Side-chain replacements in a minibinder against a sigma-70 family RNA polymerase sigma factor

Target, a sigma factor from Bacillota (possibly one domain of it): MYDFNHESELERMYEDYFSKIYNYIFCRLLHKEQTEEIVGEIFLKVISHLNSYESGKASFNTWIFTIARNVLIDFYRKNRTVTSIDDEAFPEQALTVDFDEQCRLIENDDWRELYKALSSLNERQRDVIALKYYESFNNREIARITGINESTVSTLCVRAIKKMRALINVS

Starting binder, 63 residues: MTKGEYYKAVFQIAKAFEFALKYTTKKAEETGSEEDKQAIKNVAKEFYEVMKENVAIYEEMMK

The predicted pose of the binder on its target:
Amino acid sequence: MYDFNHESELERMYEDYFSKIYNYIFCRLLHKEQTEEIVGEIFLKVISHLNSYESGKASFNTWIFTIARNVLIDFYRKNRTVTSIDDEAFPEQALTVDFDEQCRLIENDDWRELYKALSSLNERQRDVIALKYYESFNNREIARITGINESTVSTLCVRAIKKMRALINVS
Amino acid sequence: MTKGEYYKAVFQIAKAFEFALKYTTKKAEETGSEEDKQAIKNVAKEFYEVMKENVAIYEEMMK
């Protein structure tokens, strides 16, 4: 029998979170087809676990992004692009992506410029930037989600923003 | 069908329902009617049922 305990979370999930999850994963992967595949898997996992969500243990926002991140970590492991196999939170090397090819798939000029700036960042910088500026997590929440020290989160954000601004000004 | 092709299909389903949910929500905000508010719930319920069917397929694929 269908459990309707989480009907309001389901409504909120699709109103608020489809674009947020897509943007987070795309910011991490910078690859359209891989993003679509990963987002599809995330929604399957969310639906499959929705009846187990407990609002007293975590906010729905934190819960859904924890699922999203776990799916992404599994994806990295399967593609063998992660050089630190015991550190599931922080791959040291970005996935091999042909950035020029992917950038050409983007039709909007502003999004193409953002893509170029993001492609200049490493994985940890993109992770933190996506969580902070696209998903509005504060540094403490980002530290909890990623396992990165809160002070390091702050440093990563400052360095990433500085690097992106330098690239936008040159273009 | 590869696993990746299946996940992309699930992505397209989720995208279609997200669009439908945004549309019905916007209409309910504009009209305030109980009929339009009920449409939001109907869309969310339909999406859940479709996705549960897809979870069952996914679980079978993982055997």

The site was a mostly helical surface where the target's Tyr14, Phe18, Tyr22, Leu44 and Ile47 offered hydrophobic packing among acidic residues such as Glu15, Glu36 and Glu37. The binder met it with two helices. All structures and outcomes were computed, not measured in an experiment. Each step was compared with the current lead, initially the starting binder.

1. Tyr7→Asn + Lys45→Ile changed both helices. Tyr7, in the first, had rested against the target's Glu37, Glu41 and Leu44, and Lys45, in the second, against target Phe4. Once the pair was introduced, the binder was predicted to be weaker. No reliable pose emerged. Losing the broad tyrosine ring may have mattered, but the replacements were not tested separately.

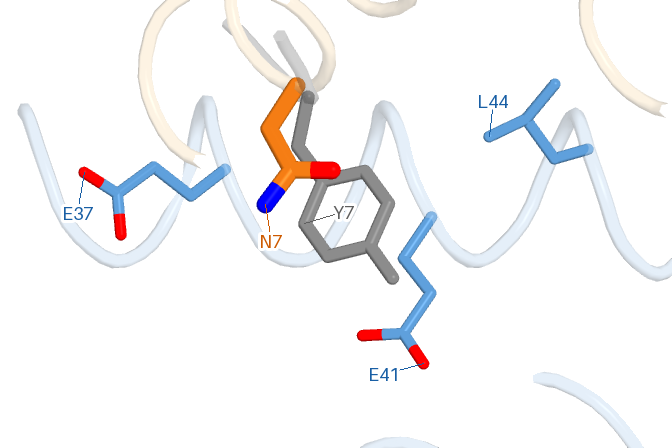
Tyr7→Asn laid onto the earlier pose, with the old side chain gray, the new one orange, and target Glu37, Glu41 and Leu44 blue. The close-ups each come from a single predicted structure, whose polar contacts are dashed; the discussion ignores those that don't recur across predictions.

2. Val55→Met lengthened a second-helix residue that lay against the target's Leu44, Ile47 and Ser48. The computed effect was unfavorable for binding. The variant could not be placed with confidence, so it remained an inference that this spot had too little room for a longer side chain.

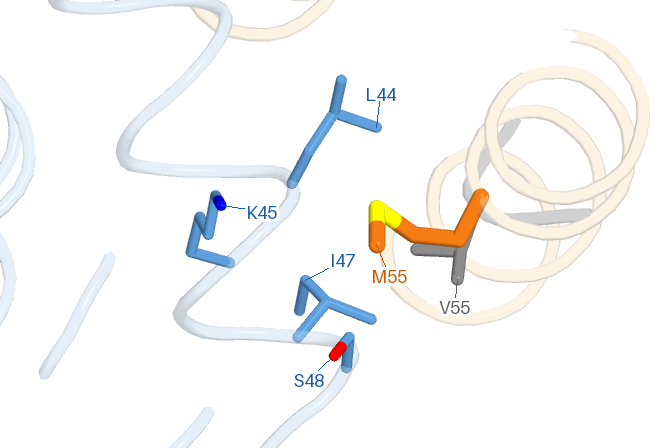
Val55→Met laid onto the earlier pose, beside target Leu44, Lys45, Ile47 and Ser48.

3. Met51→Trp put a bulky ring system in the second helix, where methionine had touched the target's Phe43, Leu44 and Ile47. The prediction flagged it as probably looser than the current lead. Its binding geometry was uncertain. A rigid indole may have been unable to follow a surface that flexible methionine could.

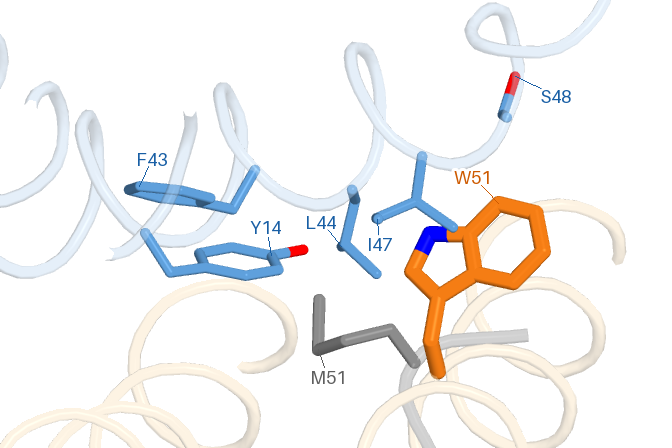
Met51→Trp laid onto the earlier pose, near target Tyr14, Phe43, Leu44 and Ile47.

4. Lys8→His + Tyr48→Phe altered a first-helix lysine that formed a salt bridge with target Glu33 and touched Glu37, and a second-helix tyrosine set against target Tyr2, Leu10, Ile47 and Leu50. With both in place, modelled binding became weaker. There was no dependable pose to show whether the lost charge, the lost hydroxyl or both were responsible.

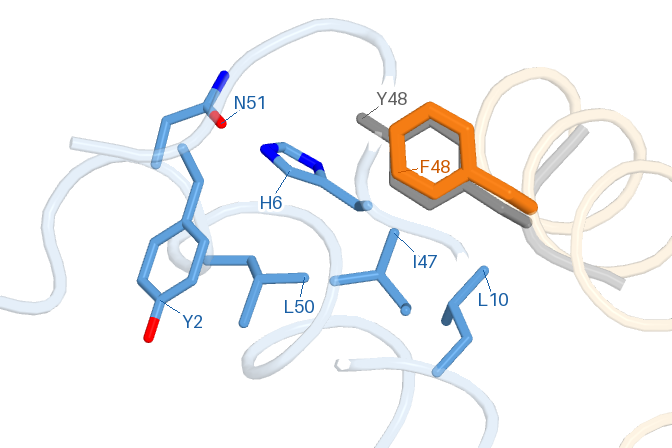
Tyr48→Phe among target Tyr2, Leu10, Ile47 and Leu50.

5. Gly4→Ser added a side chain early in the first helix, where glycine had only grazed the target's Glu37. The predicted effect was favorable for binding, and the variant became the current lead. Ser4 formed a hydrogen bond to that glutamate. The benefit could have come from the added contact or simply from replacing glycine, whose flexibility tends to destabilize helices.

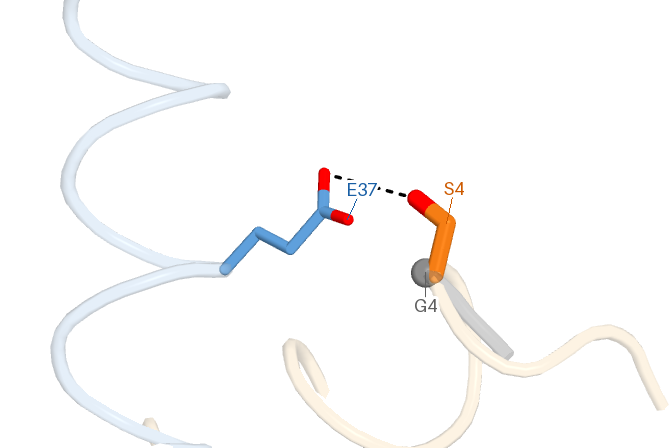
Gly4→Ser beside target Glu37.

6. Lys22→Gln + Val55→Tyr replaced a first-helix lysine by then in marginal contact with target Ser19, and the valine next to target Leu44, Ile47 and Ser48. The pair was flagged in the prediction as probably far looser than the current lead. No trustworthy pose was obtained. Crowding at binder position 55 would agree with step 2, although the glutamine's share was unknown.

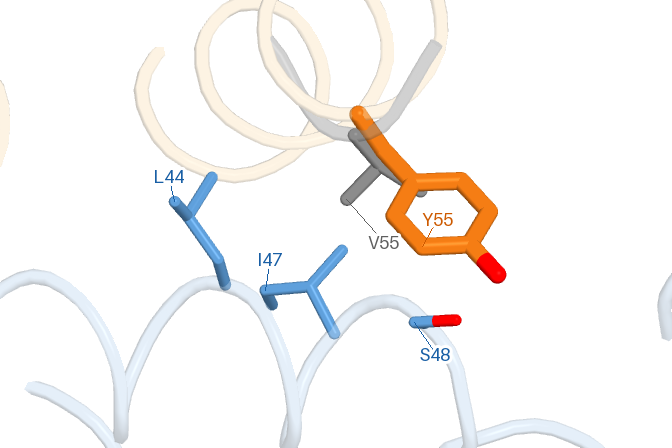
Val55→Tyr laid onto the earlier pose, beside target Leu44, Ile47 and Ser48.

7. Gln12→Lys placed a positive charge at a first-helix position that just brushed the target's Glu36. Once it was introduced, the binder was expected to be weaker. Lys12 made no lasting contact with the target, so a nearby acid apparently did not ensure a salt bridge. The contacts did not otherwise explain the loss.

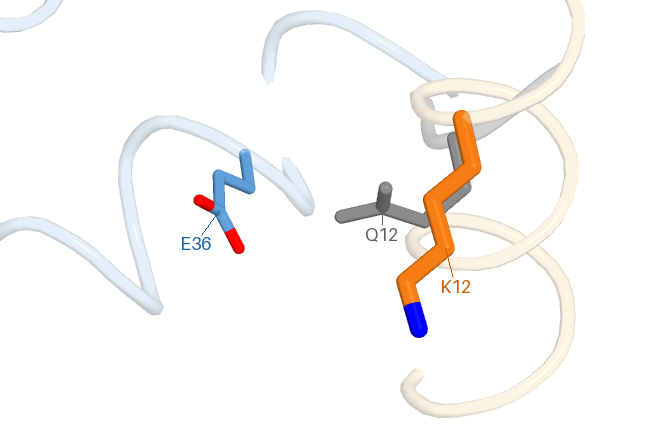
Gln12→Lys with target Glu36.

8. Ile40→Tyr enlarged a second-helix residue that scarcely reached the target's Glu11. The modelled effect on binding was favorable, and the replacement was carried forward. Tyr40 hydrogen-bonded to target Glu15, suggesting that its length and hydroxyl suited this acidic patch. Elsewhere, the binder's Ala14 and Glu18 gained packing against target Tyr14, and its Phe47 against target Leu10, while some contacts lapsed, including that of binder Met51 with target Phe43.

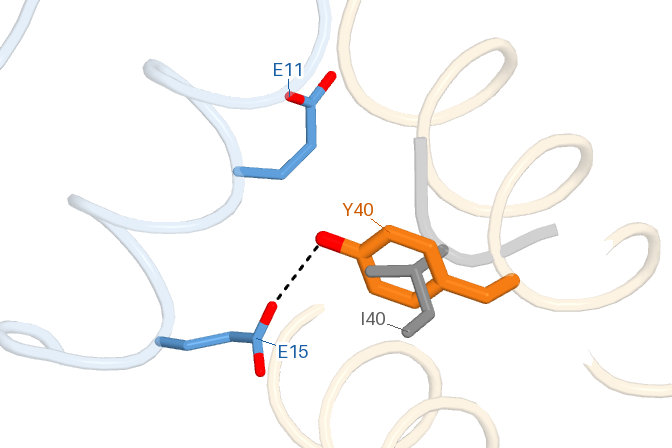
Ile40→Tyr with target Glu11 and Glu15.

9. Ala14→Gln + Glu18→Tyr changed neighboring turns of the first helix. Both old residues had lain against the target's Tyr14 and Phe18, and the alanine's backbone had hydrogen-bonded to that tyrosine. Once the pair was introduced, the binder was predicted to be far tighter and became the current lead. Both new residues kept the packing, while Gln14 hydrogen-bonded to target Tyr14 and Tyr18 also reached target Phe99. The binder's Phe19 met Phe99 too, and its Gln12 gained a hydrogen bond to target Glu36. Exchanging a carboxylate for a ring among aromatic residues plausibly helped, but neither replacement could be credited alone.

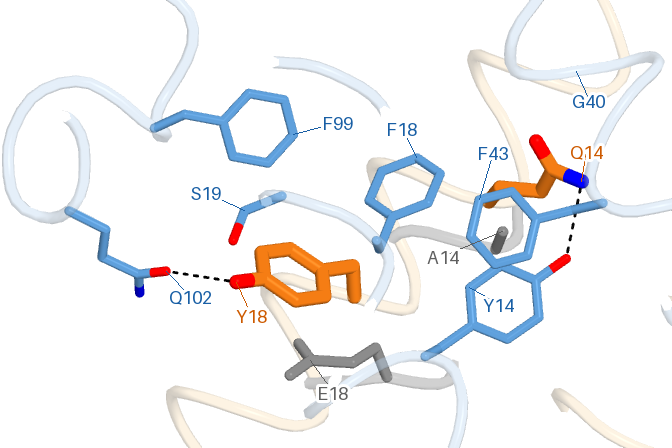
Ala14→Gln + Glu18→Tyr among target Tyr14, Phe18, Phe43 and Phe99.

10. Phe47→Ser + Glu59→Asn shortened two second-helix residues. Phe47 had covered the target's Leu10, Glu11 and Tyr14, and Glu59 had hydrogen-bonded to target Ser48. The computed effect was strongly unfavorable for binding. Neither new residue held a stable contact, and binder Tyr18 came away from target Tyr14. Lost hydrophobic burial was a likely cause, though the missing hydrogen bond may have added to it.

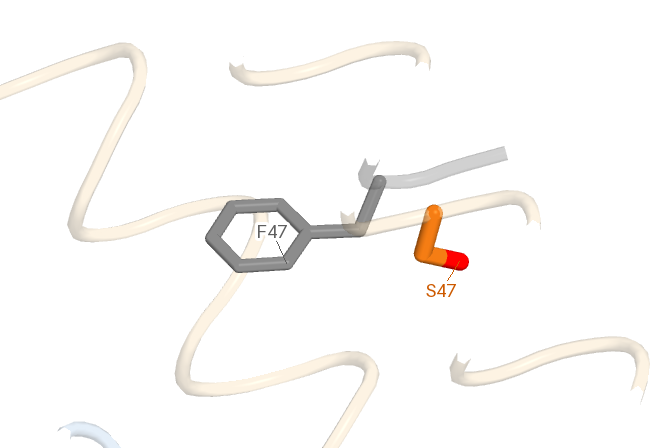
Phe47→Ser, with the old binder laid onto the new pose and no target residue drawn.

11. Phe11→Met replaced a first-helix ring seated among the target's Phe18, Tyr22, Glu36 and Val39. The prediction marked it as probably looser than the current lead. Met11 kept those partners and added target Gly40, so the contacts alone did not explain the result. A flat, rigid ring may have fitted the aromatic neighbors better than a flexible chain.

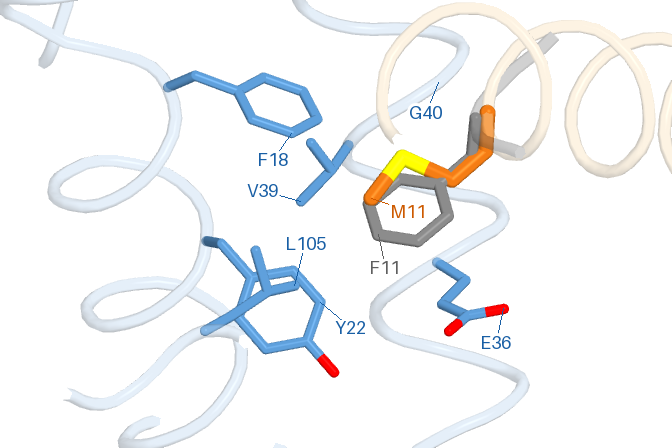
Phe11→Met among target Phe18, Tyr22, Glu36, Val39 and Gly40.

12. Phe11→Asp put a short acid in place of the same ring, amid target Phe18, Tyr22, Glu36 and Val39. With this replacement, predicted binding became weaker. Asp11 lost the aromatic partners and sat near the like charge of target Glu36. Both changes probably cost more than was recovered by a new salt bridge from binder Lys15 to that glutamate.

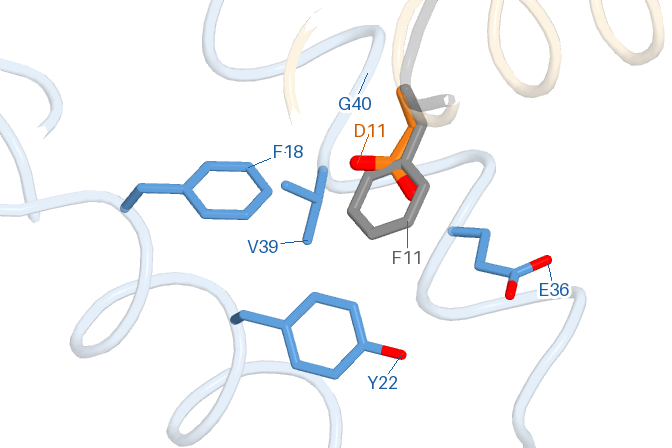
Phe11→Asp among target Phe18, Tyr22, Glu36 and Val39.

13. Tyr7→His substituted a smaller ring for the one spanning the target's Glu37, Glu41 and Leu44. The expected effect on binding was unfavorable. His7 still touched the glutamates but no longer met the leucine, which suggested that tyrosine's reach to this hydrophobic residue mattered.

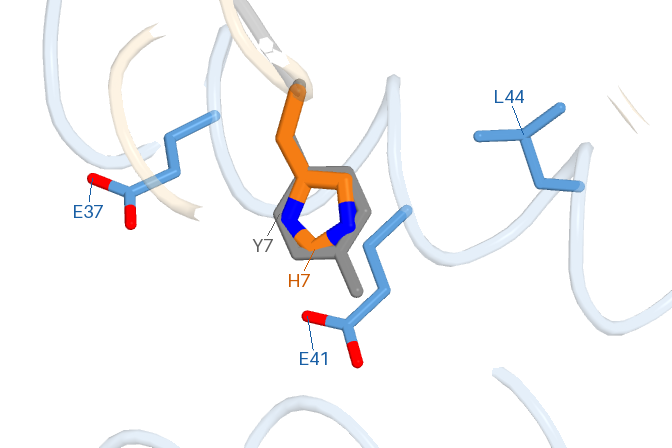
Tyr7→His beside target Glu37, Glu41 and Leu44.

14. Phe11→Leu set a branched aliphatic side chain where the ring had met target Phe18, Tyr22, Glu36 and Val39. It was flagged as probably looser than the current lead in modelled binding. Leu11 picked up target Gly40 but lost Tyr22. Taken with methionine and aspartate, this implied that the pocket favored an aromatic shape and that hydrophobicity alone was insufficient.

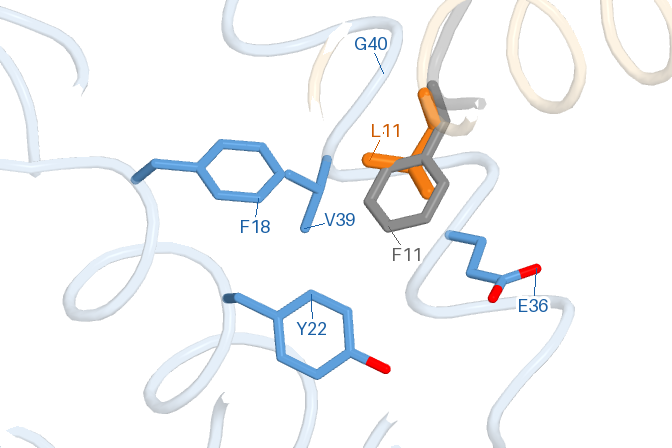
Phe11→Leu among target Phe18, Tyr22, Glu36, Val39 and Gly40.

15. Ser4→Ala removed the hydroxyl from the residue that hydrogen-bonded to the target's Glu37. Once it was introduced, the binder was predicted to be neither tighter nor weaker, and the current lead kept serine. Ala4 simply rested against the glutamate. The hydrogen bond therefore seemed dispensable, and the gain in step 5 more likely reflected having a small side chain in place of glycine.

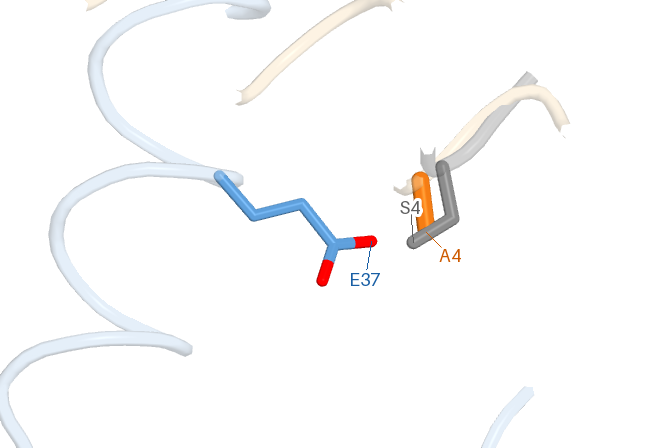
Ser4→Ala beside target Glu37.

16. Met51→Tyr replaced a methionine that, in the current lead, leaned on the target's Leu10. The predicted effect was unfavorable for binding. Tyr51 kept that contact and added target Ile47, but binder Tyr18 lost its packing against target Tyr14. As with tryptophan, a large ring may have been hard to accommodate, gaining local contact while disturbing the fit elsewhere.

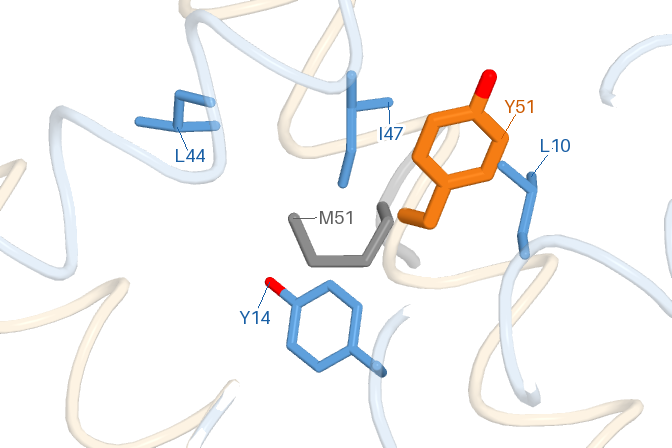
Met51→Tyr near target Leu10, Tyr14, Leu44 and Ile47.

17. Phe47→Ile exchanged the ring lying over the target's Leu10, Glu11 and Tyr14 for a shorter hydrophobic side chain. The computation flagged it as probably far looser than the current lead. Ile47 found no consistent contact, and the binder's Gln14 and Tyr18 lost their hydrogen bond and packing, respectively, with target Tyr14. Like serine, isoleucine apparently lacked the reach of phenylalanine, whose ring may also have steadied the neighboring interactions.

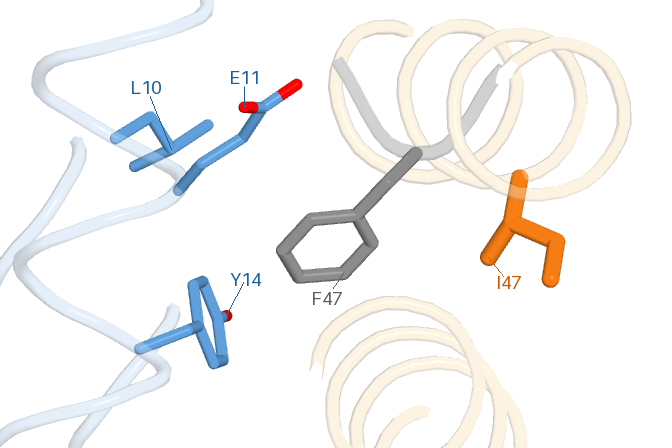
Phe47→Ile with target Leu10, Glu11 and Tyr14.

18. Phe19→Asn put a small amide at a first-helix position that touched Phe99, in a loop of the target. With it in place, computed binding became weaker. Asn19 had no persistent partner and no other contacts changed, making the loss of ring-to-ring packing the likely reason.

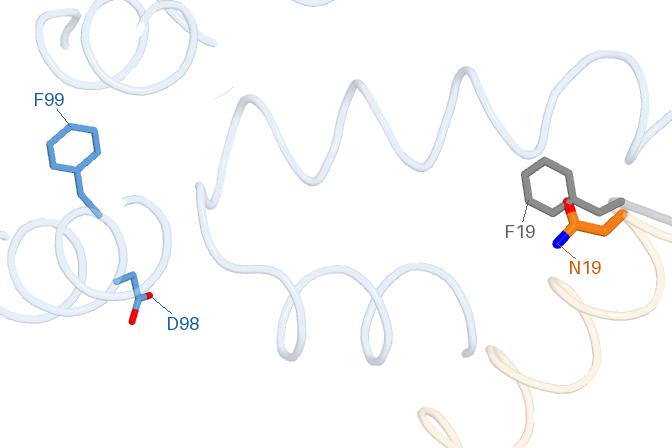
Phe19→Asn with target Asp98 and Phe99.

19. Tyr7→Arg brought a positive charge to the position facing the target's Glu37, Glu41 and Leu44. The modelled effect was unfavorable for binding. Arg7 formed salt bridges with the glutamates but, like histidine, missed the leucine. Ion pairs near solvent often yield little net energy, and these apparently did not make up for the tyrosine's packing.

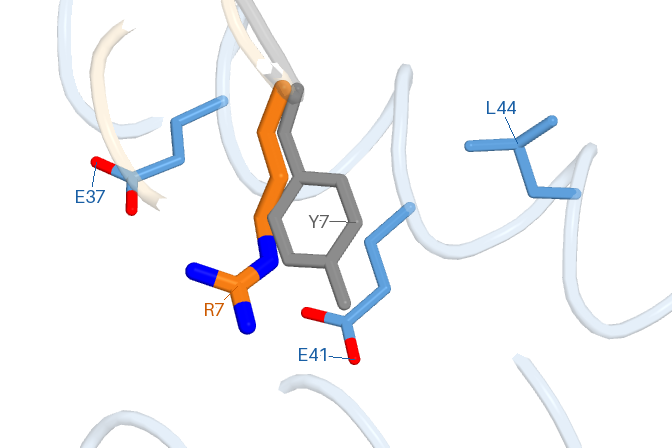
Tyr7→Arg beside target Glu37, Glu41 and Leu44.

The best design overall was the lead from step 9, carrying Gly4→Ser + Ala14→Gln + Glu18→Tyr + Ile40→Tyr. It ranked far above the starting binder in predicted binding, and its interface was modelled with confidence.

Final sequence: MTKSEYYKAVFQIQKAFYFALKYTTKKAEETGSEEDKQAYKNVAKEFYEVMKENVAIYEEMMK

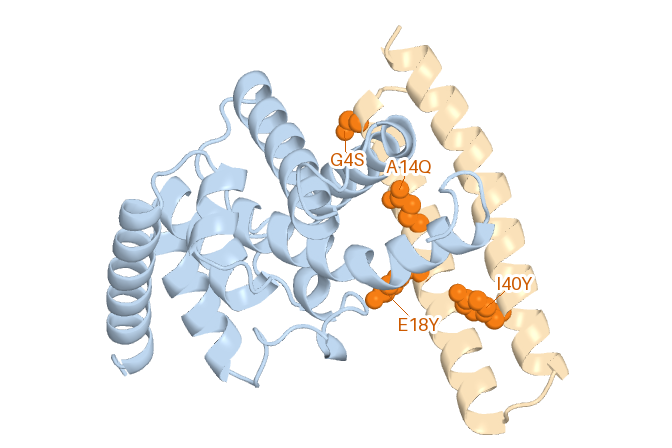
The whole final complex, with the target pale blue, the binder pale orange, and the side chains that differ from the start as orange spheres.

Above all, the predictions favored aromatic side chains on the binder. Phe47, over target Leu10, Glu11 and Tyr14, appeared especially important, since even isoleucine brought a large predicted loss. Phe11 outperformed methionine, leucine and aspartate beside target Phe18 and Tyr22. Tyr7 was preferred for the span from target Glu37 to Leu44, and Phe19 for contact with target Phe99. The binder's Gln14 and Tyr18 were strongly favored as a pair around target Tyr14 and Phe18, and its Tyr40 supplied a hydrogen bond to target Glu15.

Elsewhere on the binder, the predictions favored modest size: serine or alanine over glycine at position 4, flexible methionine over large rings at 51, and compact valine at 55. They argued against trading the interface rings for smaller or more flexible side chains, against an acid at position 11, and against adding positive charge at 7 or 12 merely because target glutamates lay nearby.